An aspartate sits on one helix of the target protein Gp66, a negative charge with leucine and isoleucine side chains for neighbours. A binder covering this site meets both polar and greasy surfaces. All structures and binding effects here are predictions from a model and are not experimental findings.

The target sequence: MDFIFDSTRQALHVSFLILASEPRAKNVLRAALIRAMELEPELSEDQRKWLGQLTGSAAESTVNFSGLDMAEVRAQCAAVVSAVRTKLMDVERWAVIARFGQMGDTRDADGVKRYYFLAERAEAIQSLSRWLEPSLPGISILALDCLLARLYANHARATISFRDLERSFGASHMMYKRAYQKIEQRMREVEALAINRLTLYFEETGVITRTVECA

The starting design, a 92-residue minibinder: MIRLSIHPSPEERRKGGSREIDENVAEINLGILAPESEESKITVEVTPTKKLPDGIKAVLVAELEGVDEKTLENIVERIKSSGFDVRVEVEE

Co-folded model of the target and the binder:
Amino acid sequence: MDFIFDSTRQALHVSFLILASEPRAKNVLRAALIRAMELEPELSEDQRKWLGQLTGSAAESTVNFSGLDMAEVRAQCAAVVSAVRTKLMDVERWAVIARFGQMGDTRDADGVKRYYFLAERAEAIQSLSRWLEPSLPGISILALDCLLARLYANHARATISFRDLERSFGASHMMYKRAYQKIEQRMREVEALAINRLTLYFEETGVITRTVECA
Amino acid sequence: MIRLSIHPSPEERRKGGSREIDENVAEINLGILAPESEESKITVEVTPTKKLPDGIKAVLVAELEGVDEKTLENIVERIKSSGFDVRVEVEE
């Protein structure tokens, strides 16, 4: 049986992206997969062939996901996201949703795009802020929300400087910089634990390719 | 339509401190607390008012549409947890 995903990270990127998109024509699914595969640092030979097919080098514009149709791909993506919601500790779940969740956009009166975190992602960020607060005395919960937004934002327009936080909430911008470095390190640790737990589950259930077992 | 007027807590005012929240910071804060959707629109105006009816100056005024009661309670709780007070006005 061919697996749709080569890695836990790919499975997460693709699944959150596809489920945030409307279940419409193949072009939406195709574009989502192109973006997800372009985010991978290394592509396998098979993935490069798939990307070539998706970008229009194939004879047909039909998306081919190991013989699965769009409904089957969305069902696989739903299973991935369900595992995030049910197989992880609370903080692991929040970290994965904050990292891999999607942003929405709207346009202001001048036609300029404005980006925002989708609701589940925003709630995960809020939960992470409360979880981090006891270890970061002197930093308000609203400033913590901003530091996490800085960490997870997909677009430069959501970036806040540490001096912006000094102006708005007081204290030295260096305090916010030091807190941000601690948050980065802590979130890397939590994300690694989450990825390892999901990888064991995804290998066991056939969502991704098994790694070679060590003796 | 709901108008939030955020201002320093009584404790912070006794210390003589009163900081305005930058508009870009407020937009990110409110975008996390009340993410925009087809049903809600967040308008953030950073307008230091000279005086509210009770003599307290707001440090941020935000207008929210389409926000349900549970979301509003969460916004108020989180703002208060950060050392601010908040005044809520419901306008039709």
């Amino acid at each position: 049986m061919d697996f749709i995903f080569d890695s836990t990270r790919q499975a997460l990127h693709v699944s959150f992206l596809i489920l945030a998109s409307e279940p419409r024509a193949k072009n939406v699914l195709r574009a989502a997969l192109i973006r997800a595969m372009e985010l991978e640092p290394e592509l396998s030979e098979d993935q490069r062939k798939w990307l070539g097919q998706l970008t229009g080098s194939a004879a047909e514009s039909t998306v081919n996901f190991s013989g699965l149709d769009m409904a089957e791909v969305r069902a696989q993506c739903a299973a991935v996201v369900s595992a995030v919601r049910t197989k992880l500790m609370d903080v692991e779940r929040w970290a994965v949703i904050a990292r891999f969740g999607q942003m929405g956009d709207t346009r202001d009166a001048d036609g300029v795009k404005r980006y925002y975190f989708l609701a589940e992602r925003a709630e995960a960020i809020q939960s992470l802020s409360r979880w981090l607060e006891p270890s970061l005395p002197g930093i308000s919960i609203l400033a913590l929300d901003c530091l996490l937004a800085r960490l997870y934002a997909n677009h430069a327009r959501a970036t806040i400087s540490f001096r912006d936080l000094e102006r708005s909430f007081g204290a030295s911008h260096m305090m916010y910089k030091r807190a941000y470095q601690k948050i980065e390190q802590r979130m890397r640790e939590v994300e690694a634990l989450a990825i390892n737990r999901l990888t064991l589950y995804f290998e066991e259930t056939g969502v991704i390719t098994r790694t070679v077992e060590c003796a | 339509m709901i108008r939030l007027s955020i201002h320093p807590s009584p404790e912070e005012r006794r210390k003589g401190g009163s900081r305005e929240i930058d508009e870009n910071v407020a937009e990110i804060n409110l975008g996390i607390l009340a993410p925009e959707s087809e049903e809600s629109k967040i308008t953030v105006e950073v307008t230091p008012t000279k005086k509210l009816p009770d003599g307290i100056k707001a440090v941020l005024v935000a207008e929210l549409e389409g926000v349900d009661e549970k979301t509003l309670e969460n916004i108020v709780e989180r703002i208060k947890s950060s050392g601010f007070d908040v005044r809520v006005e419901v306008e039709e």

Residues numbered above 100 belong to the target, and the rest to the binder. The binder's second helix lays V25, I28 and I32 against the site, while its third offers R78 to that aspartate, D145. Each variant is compared with the template, the best design so far.

## Variant 1: positions 28 and 33

Against the template, I28→L + L33→V likely loses on binding by a wide margin. In the template's second helix, I28 rests against target A158 and I160, and L33 against Q126. The variant has no reliable docked position, so its contacts are unknown. Both edits stay hydrophobic, which suggests that branching and reach matter.

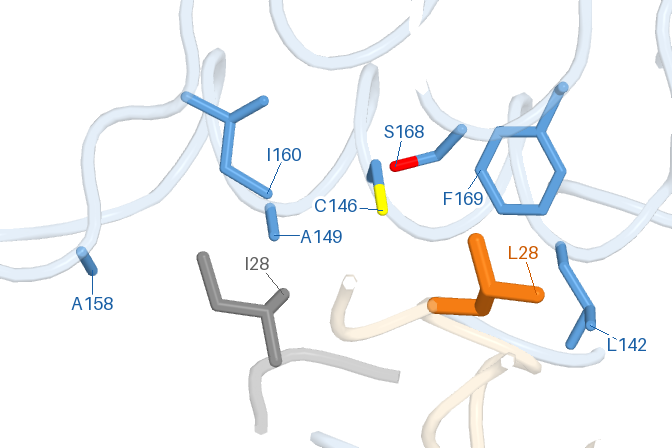
I28→L overlaid on the template's pose near A158 and I160, with the old side chain gray, the new one orange and target residues blue. Only one of the repeated predictions is pictured each time, with dashes for its possible hydrogen bonds; the description keeps to bonds found in a majority of the models.

## Variant 2: positions 31 and 82

The G31→F + S82→M variant is predicted to lose much of its affinity. G31, in the second helix, only grazes target F117, while S82, in the third, hydrogen-bonds to the backbone of I141 and L142. No dependable complex emerges. A ring in place of glycine may crowd the interface, and methionine lacks serine's hydroxyl.

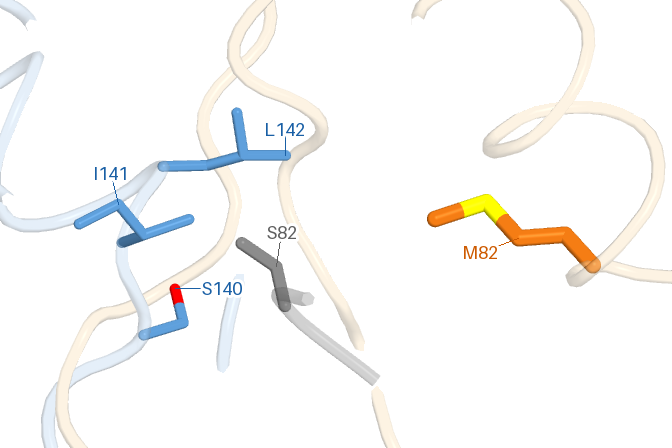
S82→M overlaid on the template's pose beside S140, I141 and L142.

## Variant 3: positions 36 and 79

E36→S + I79→V is likely an improvement in binding, and becomes the template. The loop residue E36 forms a salt bridge with target R114 and a backbone hydrogen bond to Y116. Serine gives up both but still leans on Y116, and binder E27 now pairs with R114, perhaps compensating. In the third helix, V79 brushes L142, where isoleucine has no steady contact. Either edit could supply the gain.

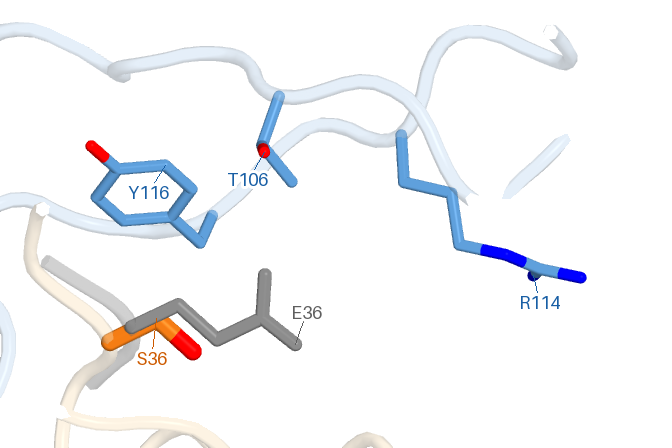
E36→S with target T106, R114 and Y116.

## Variant 4: positions 32 and 33

I32→L + L33→E likely binds far more weakly than the template. I32 nestles among target F117, I125, Q126 and D145, and its backbone hydrogen-bonds to Q126. The model cannot place the variant with confidence. Leucine may fit that niche poorly, or a charge at 33 may be unwelcome so near D145.

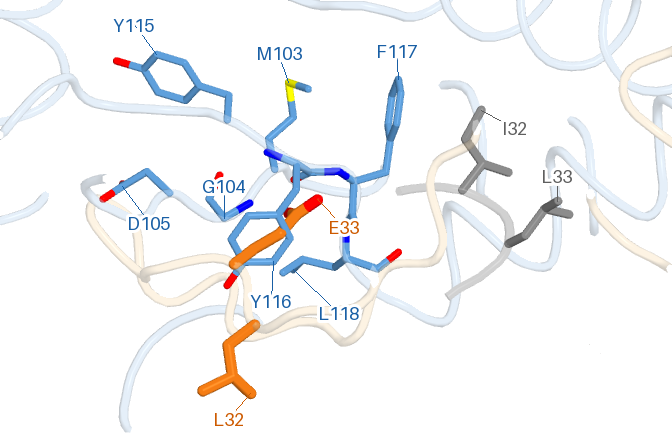
I32→L + L33→E overlaid on the template's pose, with target Y115, Y116, F117 and L118.

## Variant 5: positions 20 and 33

Predicted affinity drops sharply with E20→S + L33→K. The loop residue E20 makes a backbone-to-backbone hydrogen bond with target R167, and L33 lies against Q126. Again the docking is unresolved. Since both charges at 33 accompany large losses, leucine's nonpolar surface may be what counts, though the companion edits cloud this.

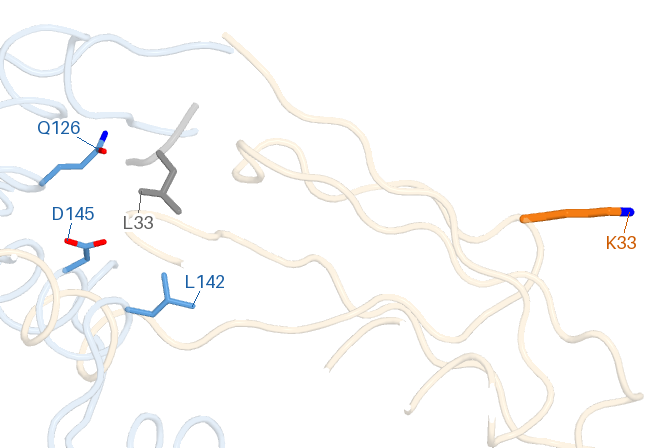
L33→K overlaid on the template's pose near Q126, L142 and D145.

## Variant 6: positions 20 and 82

E20→N + S82→N is likely a major setback for binding. N20 loses the backbone bond to target R167 and only skims R167 and S168. N82 trades serine's bond to the L142 backbone for bonds to S140 and the I141 backbone. New hydrogen bonds guarantee nothing: the larger amide may fit this spot less well.

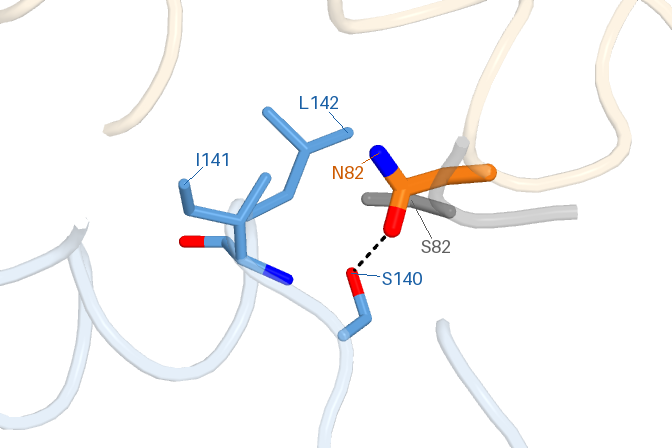
S82→N with target S140, I141 and L142.

## Variant 7: positions 78 and 84

R78→L + F84→L likely loses heavily to the template on binding. R78 forms a salt bridge with target D145 and hydrogen-bonds to the Q126 backbone, despite the like charge of R130 nearby. F84, on a strand, meets F169. No trustworthy pose results, plausibly because leucine can replace neither the charge nor the aromatic ring.

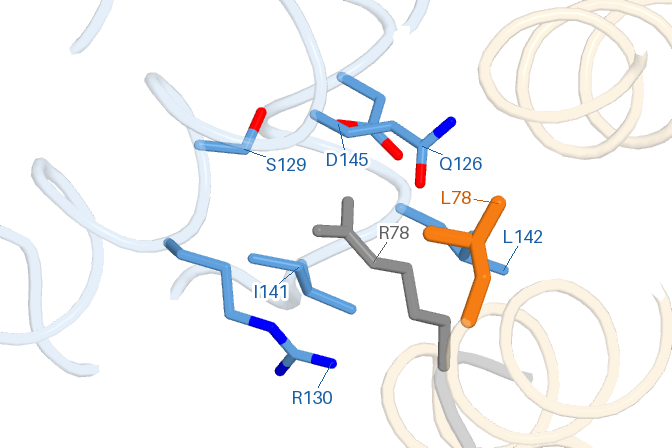
R78→L overlaid on the template's pose among Q126, R130, I141 and D145.

## Variant 8: positions 79 and 81

The V79→L + S81→A variant loses affinity in the model. In the third helix, L79 presses more fully on target L142 than valine does, while A81 gives up serine's faint touch on I141. Binder R19 also gains contact with S168. These contacts do not explain the loss.

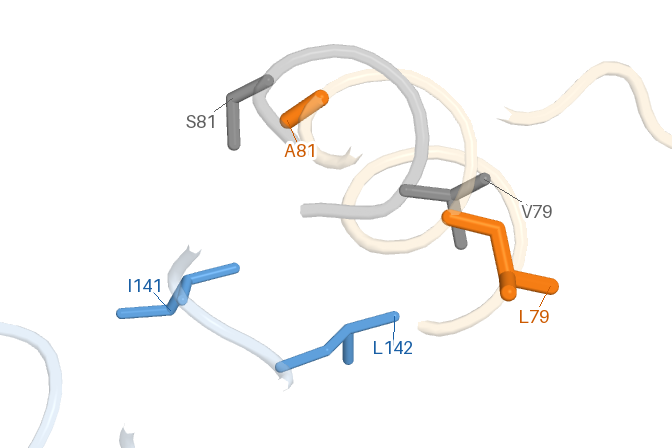
V79→L + S81→A beside target I141 and L142.

## Variant 9: positions 22 and 29

D22→E + N29→D is likely a severe setback for binding. The loop residue D22 lies near target D164 and makes a backbone bond to S168, while N29, in the second helix, hydrogen-bonds to the L142 backbone. The variant finds no convincing placement. Aspartate lacks asparagine's donor group and adds negative charge near D145, a possible cause.

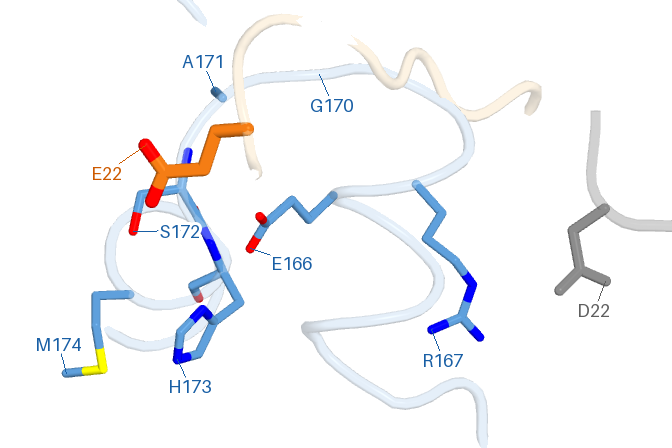
D22→E overlaid on the template's pose, with target E166, R167 and G170.

## Variant 10: positions 36 and 42

Against the template, S36→P + I42→V likely wins on binding, and both edits carry forward. Proline rests on target Y116 as serine does, and strand position 42 has no steady target contact before or after. The contacts leave the gain unexplained, though proline may stiffen the loop.

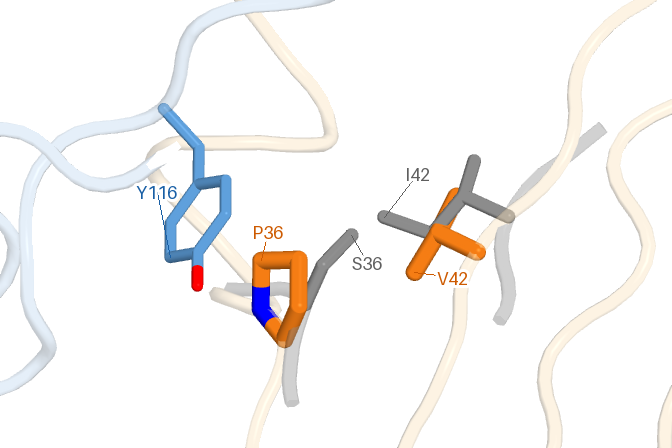
S36→P + I42→V, with target Y116.

## Variant 11: positions 5 and 25

The S5→I + V25→I variant gains predicted affinity and becomes the template. Strand position 5 stays clear of the target. I25 keeps valine's contacts with target I160 and F169 and exchanges S168 for C146, so its extra carbon may fill this hydrophobic patch better. Binder N24 gains a bond to the T159 backbone and S82 reaches F169, while D22 loses a salt bridge to R167. Neither edit can take sole credit.

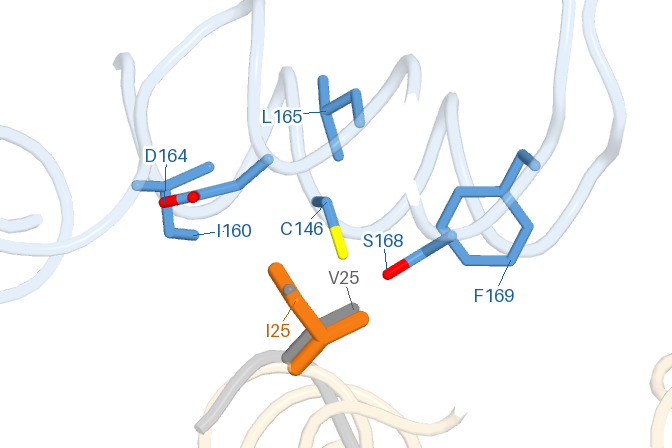
V25→I among target C146, I160, S168 and F169.

## Variant 12: positions 33 and 84

L33→D + F84→L is likely a large step back in binding. It replaces the side chains that meet target Q126 and F169, and yields no credible complex. Both positions also feature in earlier losses, so either could be responsible.

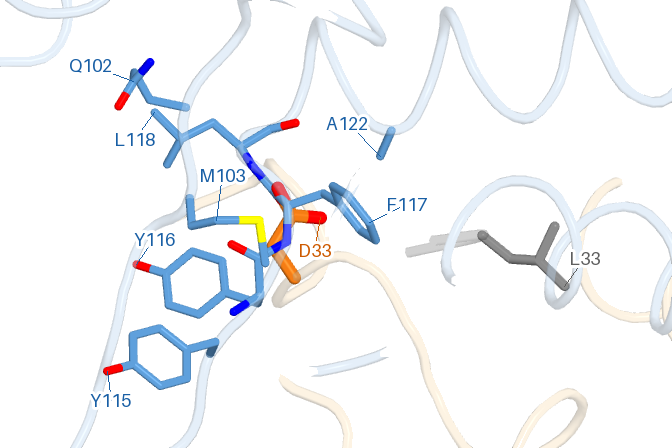
L33→D overlaid on the template's pose, with target Y116, F117, L118 and A122.

## Variant 13: positions 20 and 74

E20→Q + N74→L likely ties on binding, and the template stays. Q20 loses the backbone bond to target R167, and L74, in the third helix, loses a hydrogen bond to Q126. Binder I21 gains contact with S168 and F169, while I25 leaves C146 and I32 eases off Q126. Neither bond seems essential, which hints that position 82 drives the loss in variant 6.

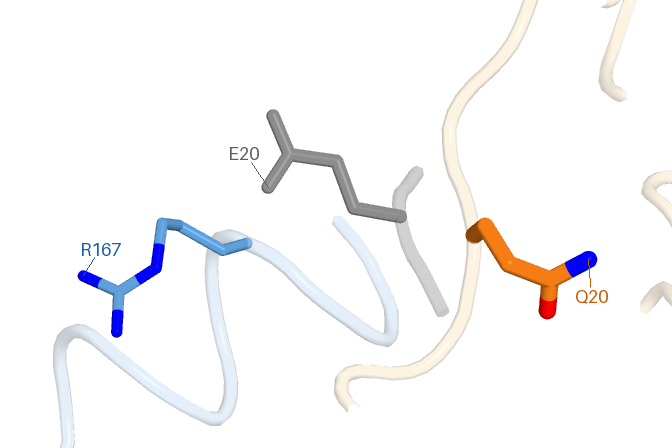
E20→Q beside target R167.

## Variant 14: positions 29 and 36

The N29→F + P36→F variant loses a great deal of predicted affinity. F29 still contacts target L142 but cannot hydrogen-bond to its backbone, and F36 leaves Y116 for E123 and Q126. Binder E20 and N24 lose their bonds to the target backbone, although D22 regains its salt bridge with R167. The bulky rings may be shifting the whole interface.

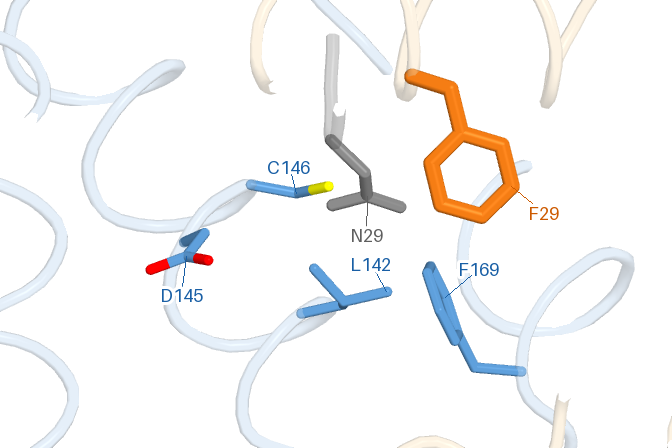
N29→F with target L142, D145, C146 and F169.

## Variant 15: positions 19 and 25

R19→T + I25→V is likely a wash for binding, and is not kept. In the loop, T19 gives up arginine's contact and hydrogen bond with target F169, but binder S18 steps in against F169 and bonds to the S168 backbone. V25 retains F169 and touches S168 instead of C146 and I160. The tie tempers the case for isoleucine at 25.

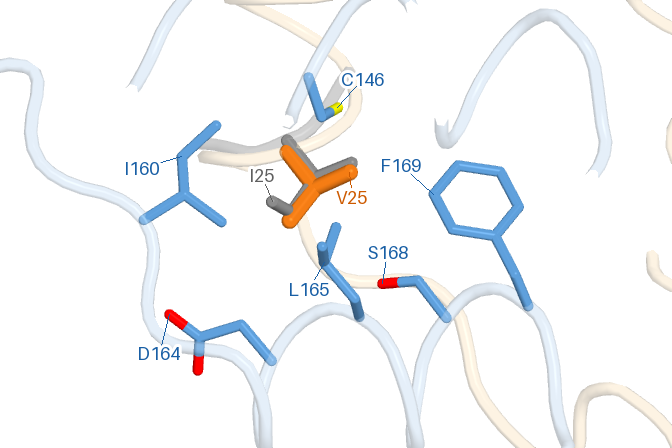
I25→V among target C146, I160, S168 and F169.

## Variant 16: positions 35 and 78

P35→L + R78→F likely falls far behind the template on binding. The loop residue P35 sits against target A119 and A122, and R78 pairs with D145. The variant's placement is uncertain. As in variant 7, a hydrophobic residue at 78 may leave D145 without a partner, though losing the compact proline could also matter.

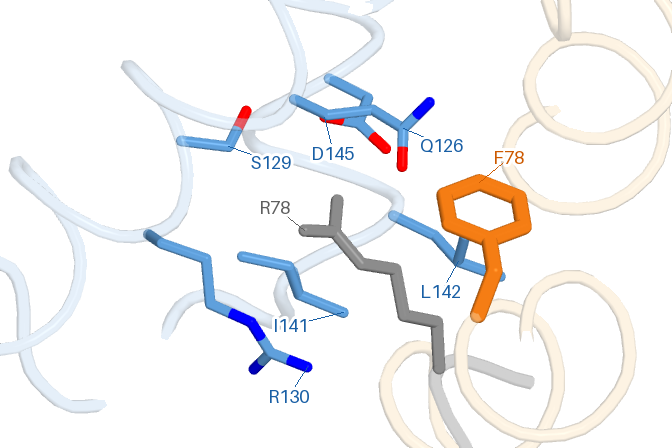
R78→F overlaid on the template's pose among Q126, R130, I141 and D145.

## The resulting design

The best design is variant 11, which differs from the start by S5→I + V25→I + E36→P + I42→V + I79→V. It is predicted to bind far better, with a confidently modelled interface.

Its sequence: MIRLIIHPSPEERRKGGSREIDENIAEINLGILAPPSEESKVTVEVTPTKKLPDGIKAVLVAELEGVDEKTLENIVERVKSSGFDVRVEVEE

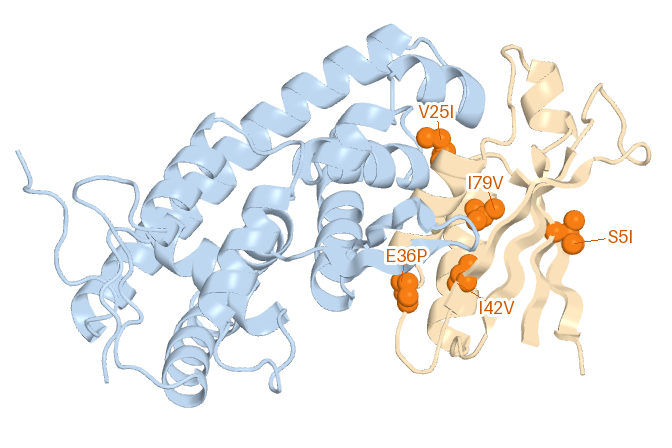
The final complex, with the target pale blue, the binder pale orange and side chains that differ from the start as orange spheres.

## What Gp66 wants from a binder

Because every edit comes paired, preferences at single positions are inferences. The predictions favor branched hydrophobic side chains along the second helix: isoleucine or valine at 25 against target F169, I28 against I160, I32 among F117, I125 and Q126, and L33 on Q126. F84 adds an aromatic partner for F169, and prolines at 35 and 36 suit the surface of A119, A122 and Y116.

The favored polar anchors are R78 for target D145, and the small, neutral hydrogen-bonders N29 and S82 for the L142 backbone. E27 can pair with R114, while positions 19, 20 and 74 tolerate some change.

The predictions argue against charge at 33, hydrophobic replacements for R78, an acid or a ring at 29, and added bulk at 31 or 82. Even an isoleucine-to-leucine swap at 28 or 32 deserves caution.